# Mutating a nanobody against a Dactylosporangium sensor histidine kinase

Target sequence, possibly a single domain of the kinase: MSALKTLARRSPAPVTVSPGPKRRLPDCVEVAAYYVVSEALTNAAKYAQASAVDVNVDITVDRATGREVLVVSVRDDGVGGADPALGSGLVGLTDRVEALGGHLRLSSPAGRGTSLFATLPTDVDCQRLHAASQRSDA

Starting nanobody (VHH): QVQLVESGGGLVQPGGRLRLSCAASGFTSIILEEQWYRQSPGTERELVAAILTHFGTTDYGDSVKGRFTISRDNAKTTVYLEMNSLKPEDTATYYCSAFTIRPDYWGRGTQVTVSS

Backbone model:
């Protein structure tokens, strides 16, 4: 979590970061969360004209499945209207998040700020899942 | 079946208060954010309030800040909108929505009318 606070300090807009998970997660999950936050902060700085950004990261349980997931939310108070099709960084990030069994979702209505959400399973075997992803390019 | 069911709308005098409820059921994926929108005839839907489902962080439209409060009952998957100091300009159909991975879900709406 200290890496996220370092990212927040480098942002030109004020960034609030939640305390974060109280335990370590598999390295690939932590790296993916870092990249999600990094990309969201970059987009807020470049495109949103935002005056504030909120970063929330914590573990929760999906009650429907009983599985633990890491939930990442980055919200700015900028102009909105972001088009995911124009952001090539988001396409690549989505692929990486989904390779871990996670999901990425953008909400950016015009006149409302932009929210980037990610969910990442906390029980990823980074070695095994990496190999399976390379085989199942269908 | 996934459902969002709004309740609590009605007719109220200016300066009055109402509490809207949105009960969520049947969801199989994680709800990321829950929202109240409103729409008057001839206008676009307007965000009224939002709450991050897991974090409790809230956001409000400028016209309702300080008068409306969104909250969530963690045990019941129910979201509330407490509306105080109601004005005729608050007259609209209020919609509950849930932002998930895919798709977004919407309730059918509940009417709020503020009139003397």
């Amino acid at each position: 979590m200290s890496a996220l606070k370092t990212l927040a300090r480098r942002s030109p807009a004020p960034v609030t970061v939640s305390p974060g998970p109280k335990r370590r997660l598999p390295d690939c999950v932590e790296v993916a969360a870092y990249y999600v936050v990094s990309e969201a902060l970059t987009n807020a700085a470049k495109y949103a004209q935002a005056s504030a950004v909120d970063v929330n990261v914590d573990i929760t349980v999906d009650r429907a499945t009983g599985r633990e997931v890491l939930v990442v939310s980055v919200r700015d108070d900028g102009v909105g209207g972001a088009d995911p099709a124009l952001g090539s960084g988001l396409v690549g990030l989505t692929d990486r998040v989904e390779a871990l069994g996670g999901h990425l979702r953008l909400s950016s209505p015009a006149g409302r700020g932009t929210s980037l959400f990610a969910t990442l399973p906390t029980d990823v075997d980074c070695q095994r899942l990496h190999a399976a992803s390379q085989r199942s390019d269908a | 079946q996934v459902q969002l069911v709004e309740s609590g709308g009605g007719l109220v005098q200016p300066g009055g208060r109402l509490r809207l409820s949105c009960a969520a059921s049947g969801f199989t994926s994680i709800i990321l954010e829950e929202q109240w929108y409103r729409q008057s005839p001839g206008t676009e839907r307007e965000l009224v309030a939002a709450i991050l489902t897991h974090f409790g962080t809230t956001d409000y439209g400028d016209s309702v800040k300080g008068r409306f409060t969104i909250s969530r009952d963690n045990a019941k998957t129910t979201v509330y909108l407490e509306m105080n100091s109601l004005k005729p300009e608050d007259t609209a159909t209020y919609y509950c929505s849930a932002f998930t991975i895919r798709p977004d879900y919407w309730g059918r709406g509940t009417q709020v009318t503020v009139s003397s």

The site considered here spans the target's strand residues around D54–D62, V69–R75, H103–S107 and S115–T119, plus neighbouring loops that include A64 and R112. Numbering is sequential along each chain, so it differs from standard antibody schemes.

All structures and binding effects below are model predictions, not experimental findings. Each mutant was made from, and compared with, the best design so far: the baseline. The first baseline was the starting nanobody, which the model could not place reliably on the target.

## L52N+G56N

The L52N+G56N mutant was predicted to bind about as well as the baseline. Two polar amides in CDR2 left the binding mode as uncertain as before, and neither was kept.

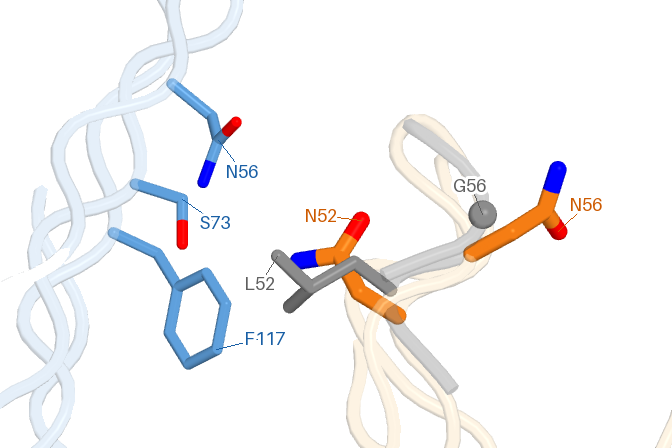
L52N+G56N near target N56, S73 and F117, with old side chains gray, new ones orange and target residues blue. Dashes in these pictures mark polar contacts in a single prediction; the text goes by what most predictions agree on, which may be fewer bonds.

## L32I+F55S

L32I+F55S behaved as a weaker binder in the model. It reshaped a CDR1 leucine and removed an aromatic ring from CDR2. Without a dependable pose, neither change could be singled out.

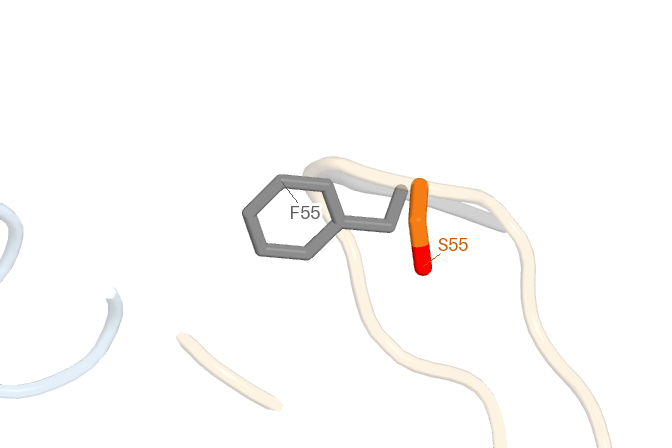
F55S, with the old binder overlaid on the new pose and no target residue close enough to draw.

## L52H+D59Q

For L52H+D59Q, predicted affinity stayed about level. Adding a polar ring and removing a negative charge in CDR2 did not settle the nanobody onto a site, so the baseline stood.

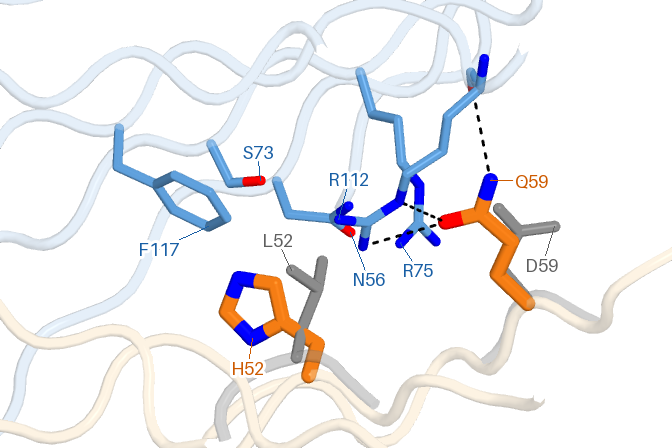
L52H+D59Q with target N56, S73, R75, R112 and F117.

## T58V

With T58V, modelled engagement of the target was essentially unchanged. Trading a CDR2 hydroxyl for a methyl group left the pose unresolved, and the threonine stayed.

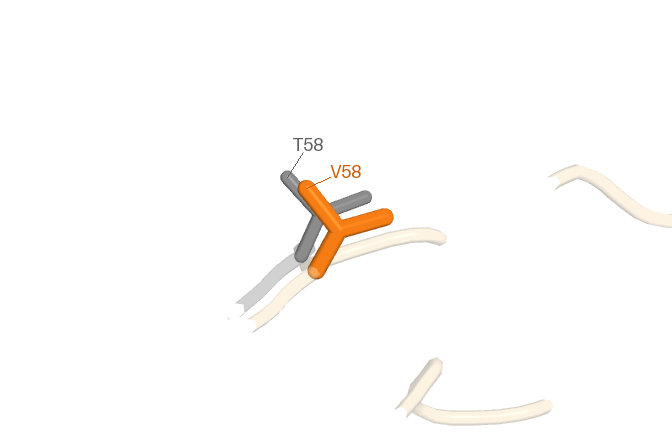
T58V, with no target residue near enough to show.

## I30P+H54G

Per the model, I30P+H54G probably impaired recognition of the target. Proline restricts the CDR1 backbone, while glycine loosens CDR2 and removes a side chain. Either might have hurt, but there were no reliable contacts to judge by.

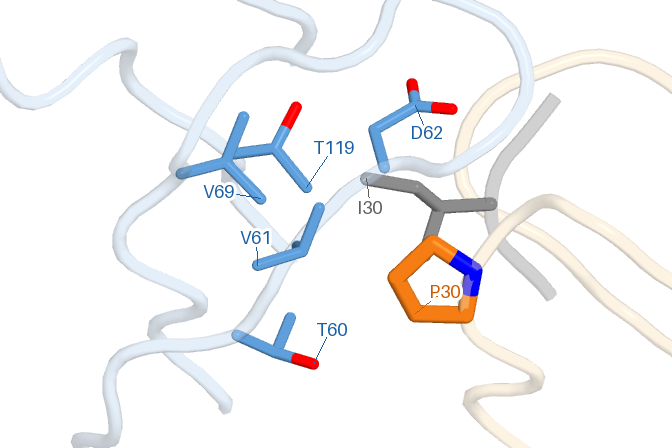
I30P with target T60, V61, D62, V69 and T119.

## S29D+P103E

The S29D+P103E mutant was predicted to bind better, and it became the baseline. A credible pose now emerged, with the backbone of E103 in CDR3 hydrogen-bonded to target R105. D29, in CDR1, found no consistent partner. Replacing proline frees the backbone, which may have helped, but this pair could not show which mutation mattered.

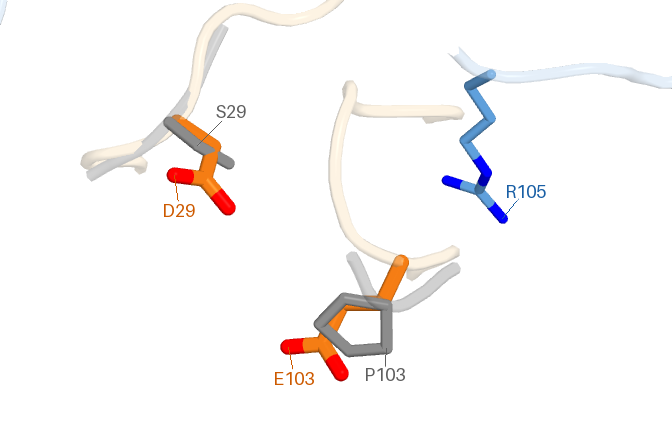
S29D+P103E with target R105.

## D59Q

D59Q behaved much like the baseline in the prediction. In CDR2, D59 had only grazed target R75 and R112, whereas glutamine hydrogen-bonded to R112, including its backbone. Those bonds brought no net advantage, perhaps because they cost a negative charge beside two arginines. D59 stayed.

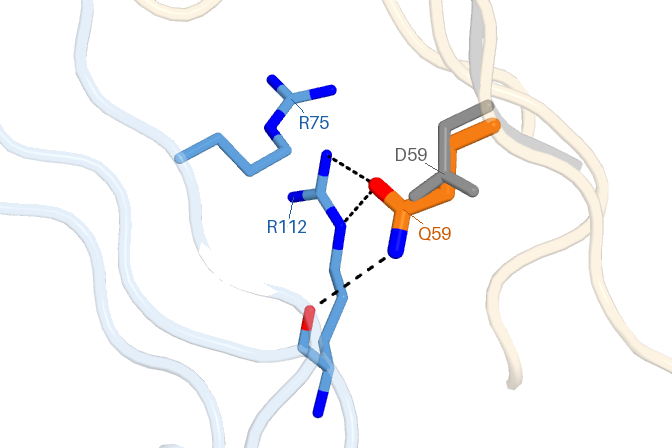
D59Q with target R75 and R112.

## E33I

E33I produced a large gain in predicted affinity. The CDR1 glutamate had formed salt bridges with target R75 and R112; isoleucine gave these up and rested against target F117. Elsewhere, binder T28, L32 and F55 gained contacts with target A64, R105 and S73, respectively, while binder H54 lost a hydrogen bond to target T60.

Covering an exposed aromatic ring with a nonpolar side chain was plausibly worth more than salt bridges, which must compete with water. E33I was carried forward.

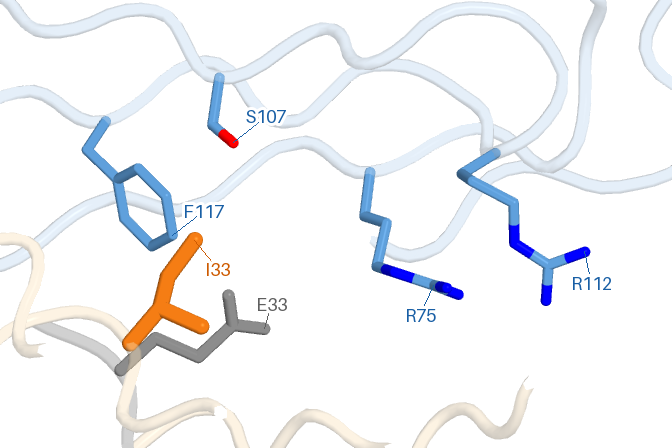
E33I with target R75, S107, R112 and F117.

## R102Q

With R102Q, modelled engagement weakened. The CDR3 arginine had formed a salt bridge with target D62 and leaned on target H103. Shorter, neutral glutamine only brushed target H103 and R105. Binder I30 gained contact with target T119, but binder L32 left target R105, and the binder's own D62 lost its salt bridge to target R112. Arginine's charge and reach seemed to help seat the wider interface, and it was retained.

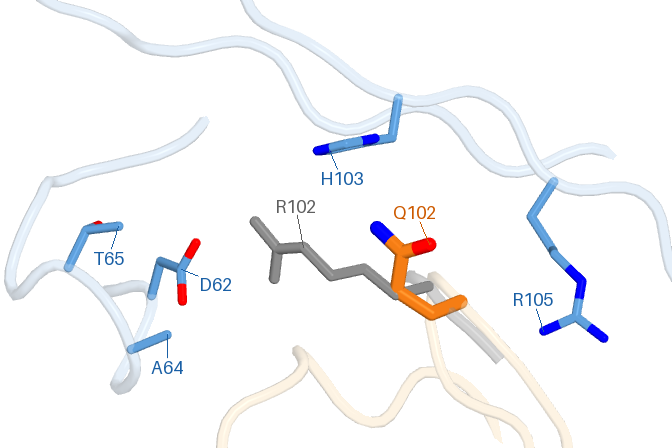
R102Q with target D62, A64, T65, H103 and R105.

## L32I

Per the model, L32I probably damaged recognition severely. Leucine in CDR1 had nestled against target R105 and F117; with isoleucine, no reliable pose remained. The two are isomers, so shape is the likely explanation: branching next to the backbone may spoil the fit or the loop conformation. L32 stayed.

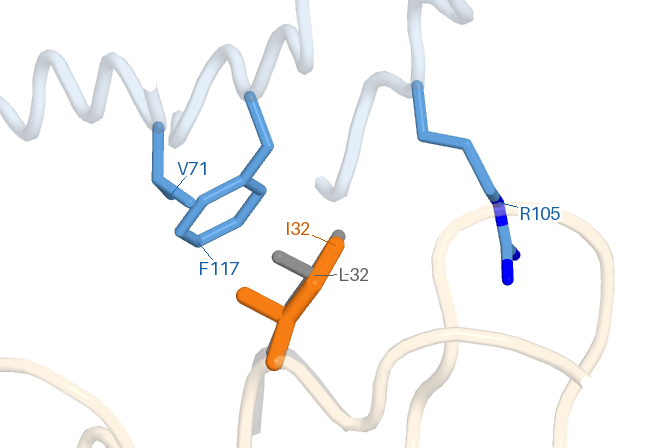
L32I with target V71, R105 and F117.

## E103P

The E103P mutant, which restored the original CDR3 proline, was predicted to bind much as the baseline did. Both residues made only glancing contact with target R105. Whatever glutamate had contributed earlier, it appeared dispensable in this background, though the baseline kept it.

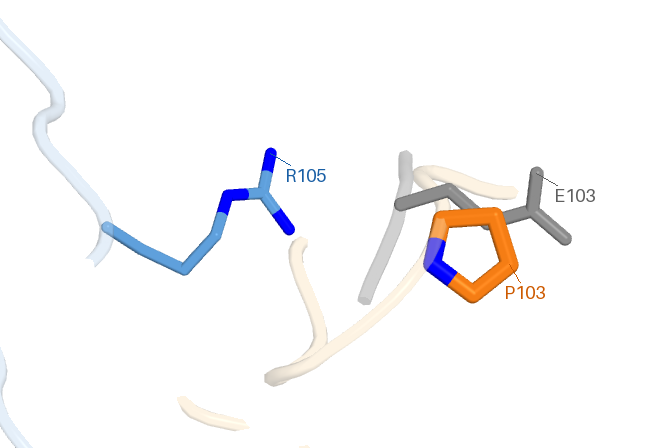
E103P with target R105.

## I30K+F55R

I30K+F55R behaved as a far poorer binder in the model and was discarded. In CDR1, I30 had lain against target T60, V61, D62 and V69. In CDR2, F55 had covered target N56, V57, D58, V71 and S73. Although both patches include an aspartate, the two positive replacements left no trustworthy pose. Lost nonpolar packing is a likely cause, but the blame could not be divided.

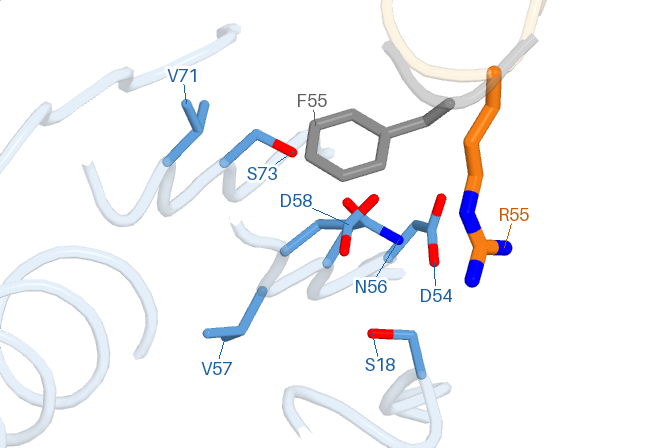
F55R with target S18, D54, N56, V57, D58, V71 and S73.

## F55E

F55E caused a large loss of predicted affinity. The ring's contacts across the target's strands gave way to an unresolved pose, and glutamate may also have been repelled by target D58. Serine, arginine and glutamate had now all appeared here in weaker mutants, suggesting a need for broad nonpolar surface, though only glutamate was tested alone. F55 stayed.

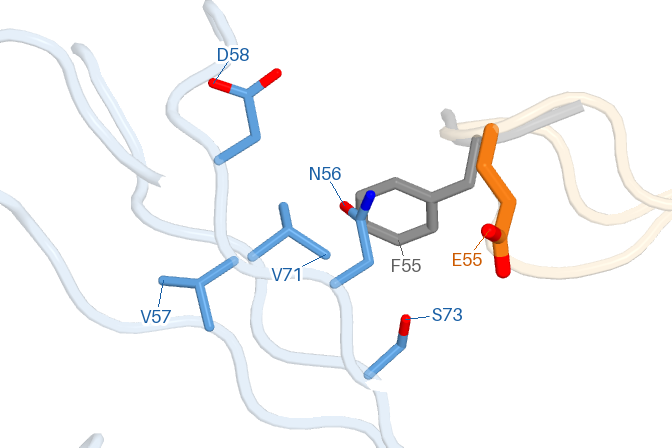
F55E with target N56, V57, D58, V71 and S73.

## R102M+D104E

With R102M+D104E, modelled engagement fell sharply, so both were dropped. Binder R102 and D104 had formed CDR3 salt bridges with target D62 and R105, respectively, and the mutant had no dependable pose. Methionine cannot form the first bridge, and the longer glutamate may misalign the second. The result fitted R102Q but did not isolate D104E.

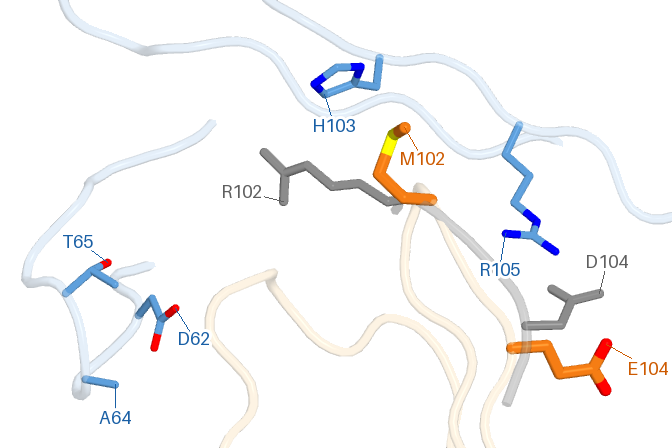
R102M+D104E with target D62, A64, T65, H103 and R105.

## H54R

Per the model, H54R probably enhanced recognition. The CDR2 histidine had simply rested against target T60. Arginine preserved that contact and added a salt bridge to target D58, likely thanks to its longer reach and dependable positive charge. This became the baseline.

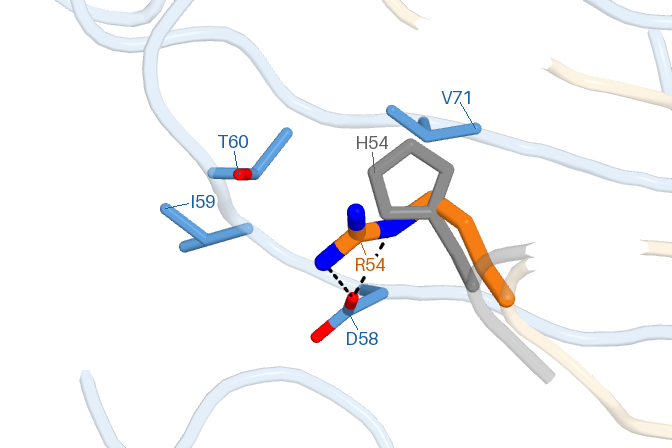
H54R with target D58, I59, T60 and V71.

## L52Y+T53L

The L52Y+T53L mutant was predicted to bind better, and both CDR2 mutations were kept. L52 had touched target R75 and F117; tyrosine left F117 but lay against R75 and hydrogen-bonded to it. Position 53 made no lasting target contact before or after.

Nearby, binder R54 gained a backbone hydrogen bond to target N56 and shifted its packing from target T60 to S73. Binder F55 traded target V57 for D54, and binder L32 lost contact with target R105. Tyrosine offers the more visible explanation, but L53 could have helped by reshaping the loop.

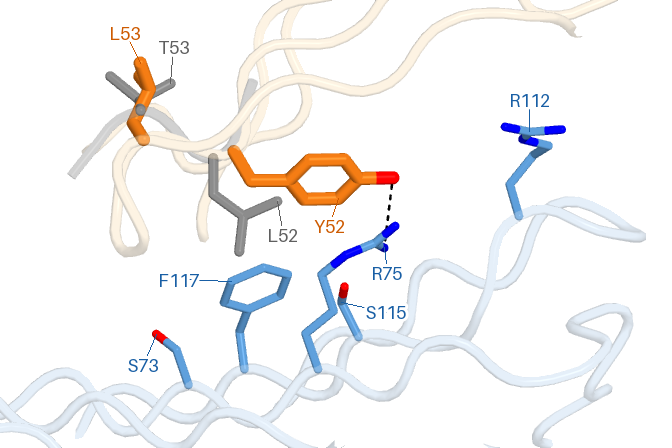
L52Y+T53L with target S73, R75, R112, S115 and F117.

## The resulting design

The best design carried S29D+E33I+L52Y+T53L+H54R+P103E. It had a confidently modelled interface and was predicted to bind far better than the start.

Final sequence: QVQLVESGGGLVQPGGRLRLSCAASGFTDIILIEQWYRQSPGTERELVAAIYLRFGTTDYGDSVKGRFTISRDNAKTTVYLEMNSLKPEDTATYYCSAFTIREDYWGRGTQVTVSS

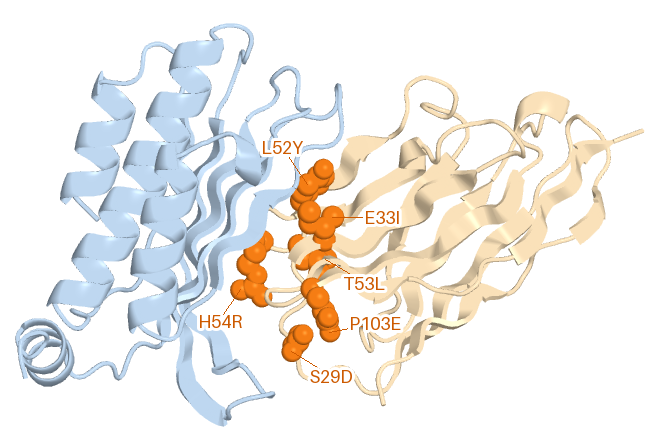
The final complex, with the target pale blue, the binder pale orange and the side chains that differ from the start as orange spheres.

## What this target wants

The predictions favor nonpolar side chains over the target's strands. Binder L32 and I33, joined by the unmutated F99, gathered around target F117. Binder F55 spread across target D54–N56 and S73–R75, while binder I30 sat against target T60 and D62. A tyrosine at binder position 52 suited target R75, with the caveat that it arrived alongside T53L.

Around that core, the predictions favor matched charges: arginines at binder positions 54 and 102 for target D58 and D62, and an aspartate at 104 for target R105. Binder D59 also ended up paired with target R75 and R112, and the binder's framework D62 with R112. Position 59 tolerated glutamine earlier on, however, and position 103 accepted either glutamate or proline.

The changes to avoid, by these predictions, are isoleucine at binder position 32, glutamate at 33, a small or charged residue at 55, and loss of the positive charge at 102. Proline or lysine at 30, glycine at 54 and glutamate at 104 are also suspect, but each was tried only as part of a pair.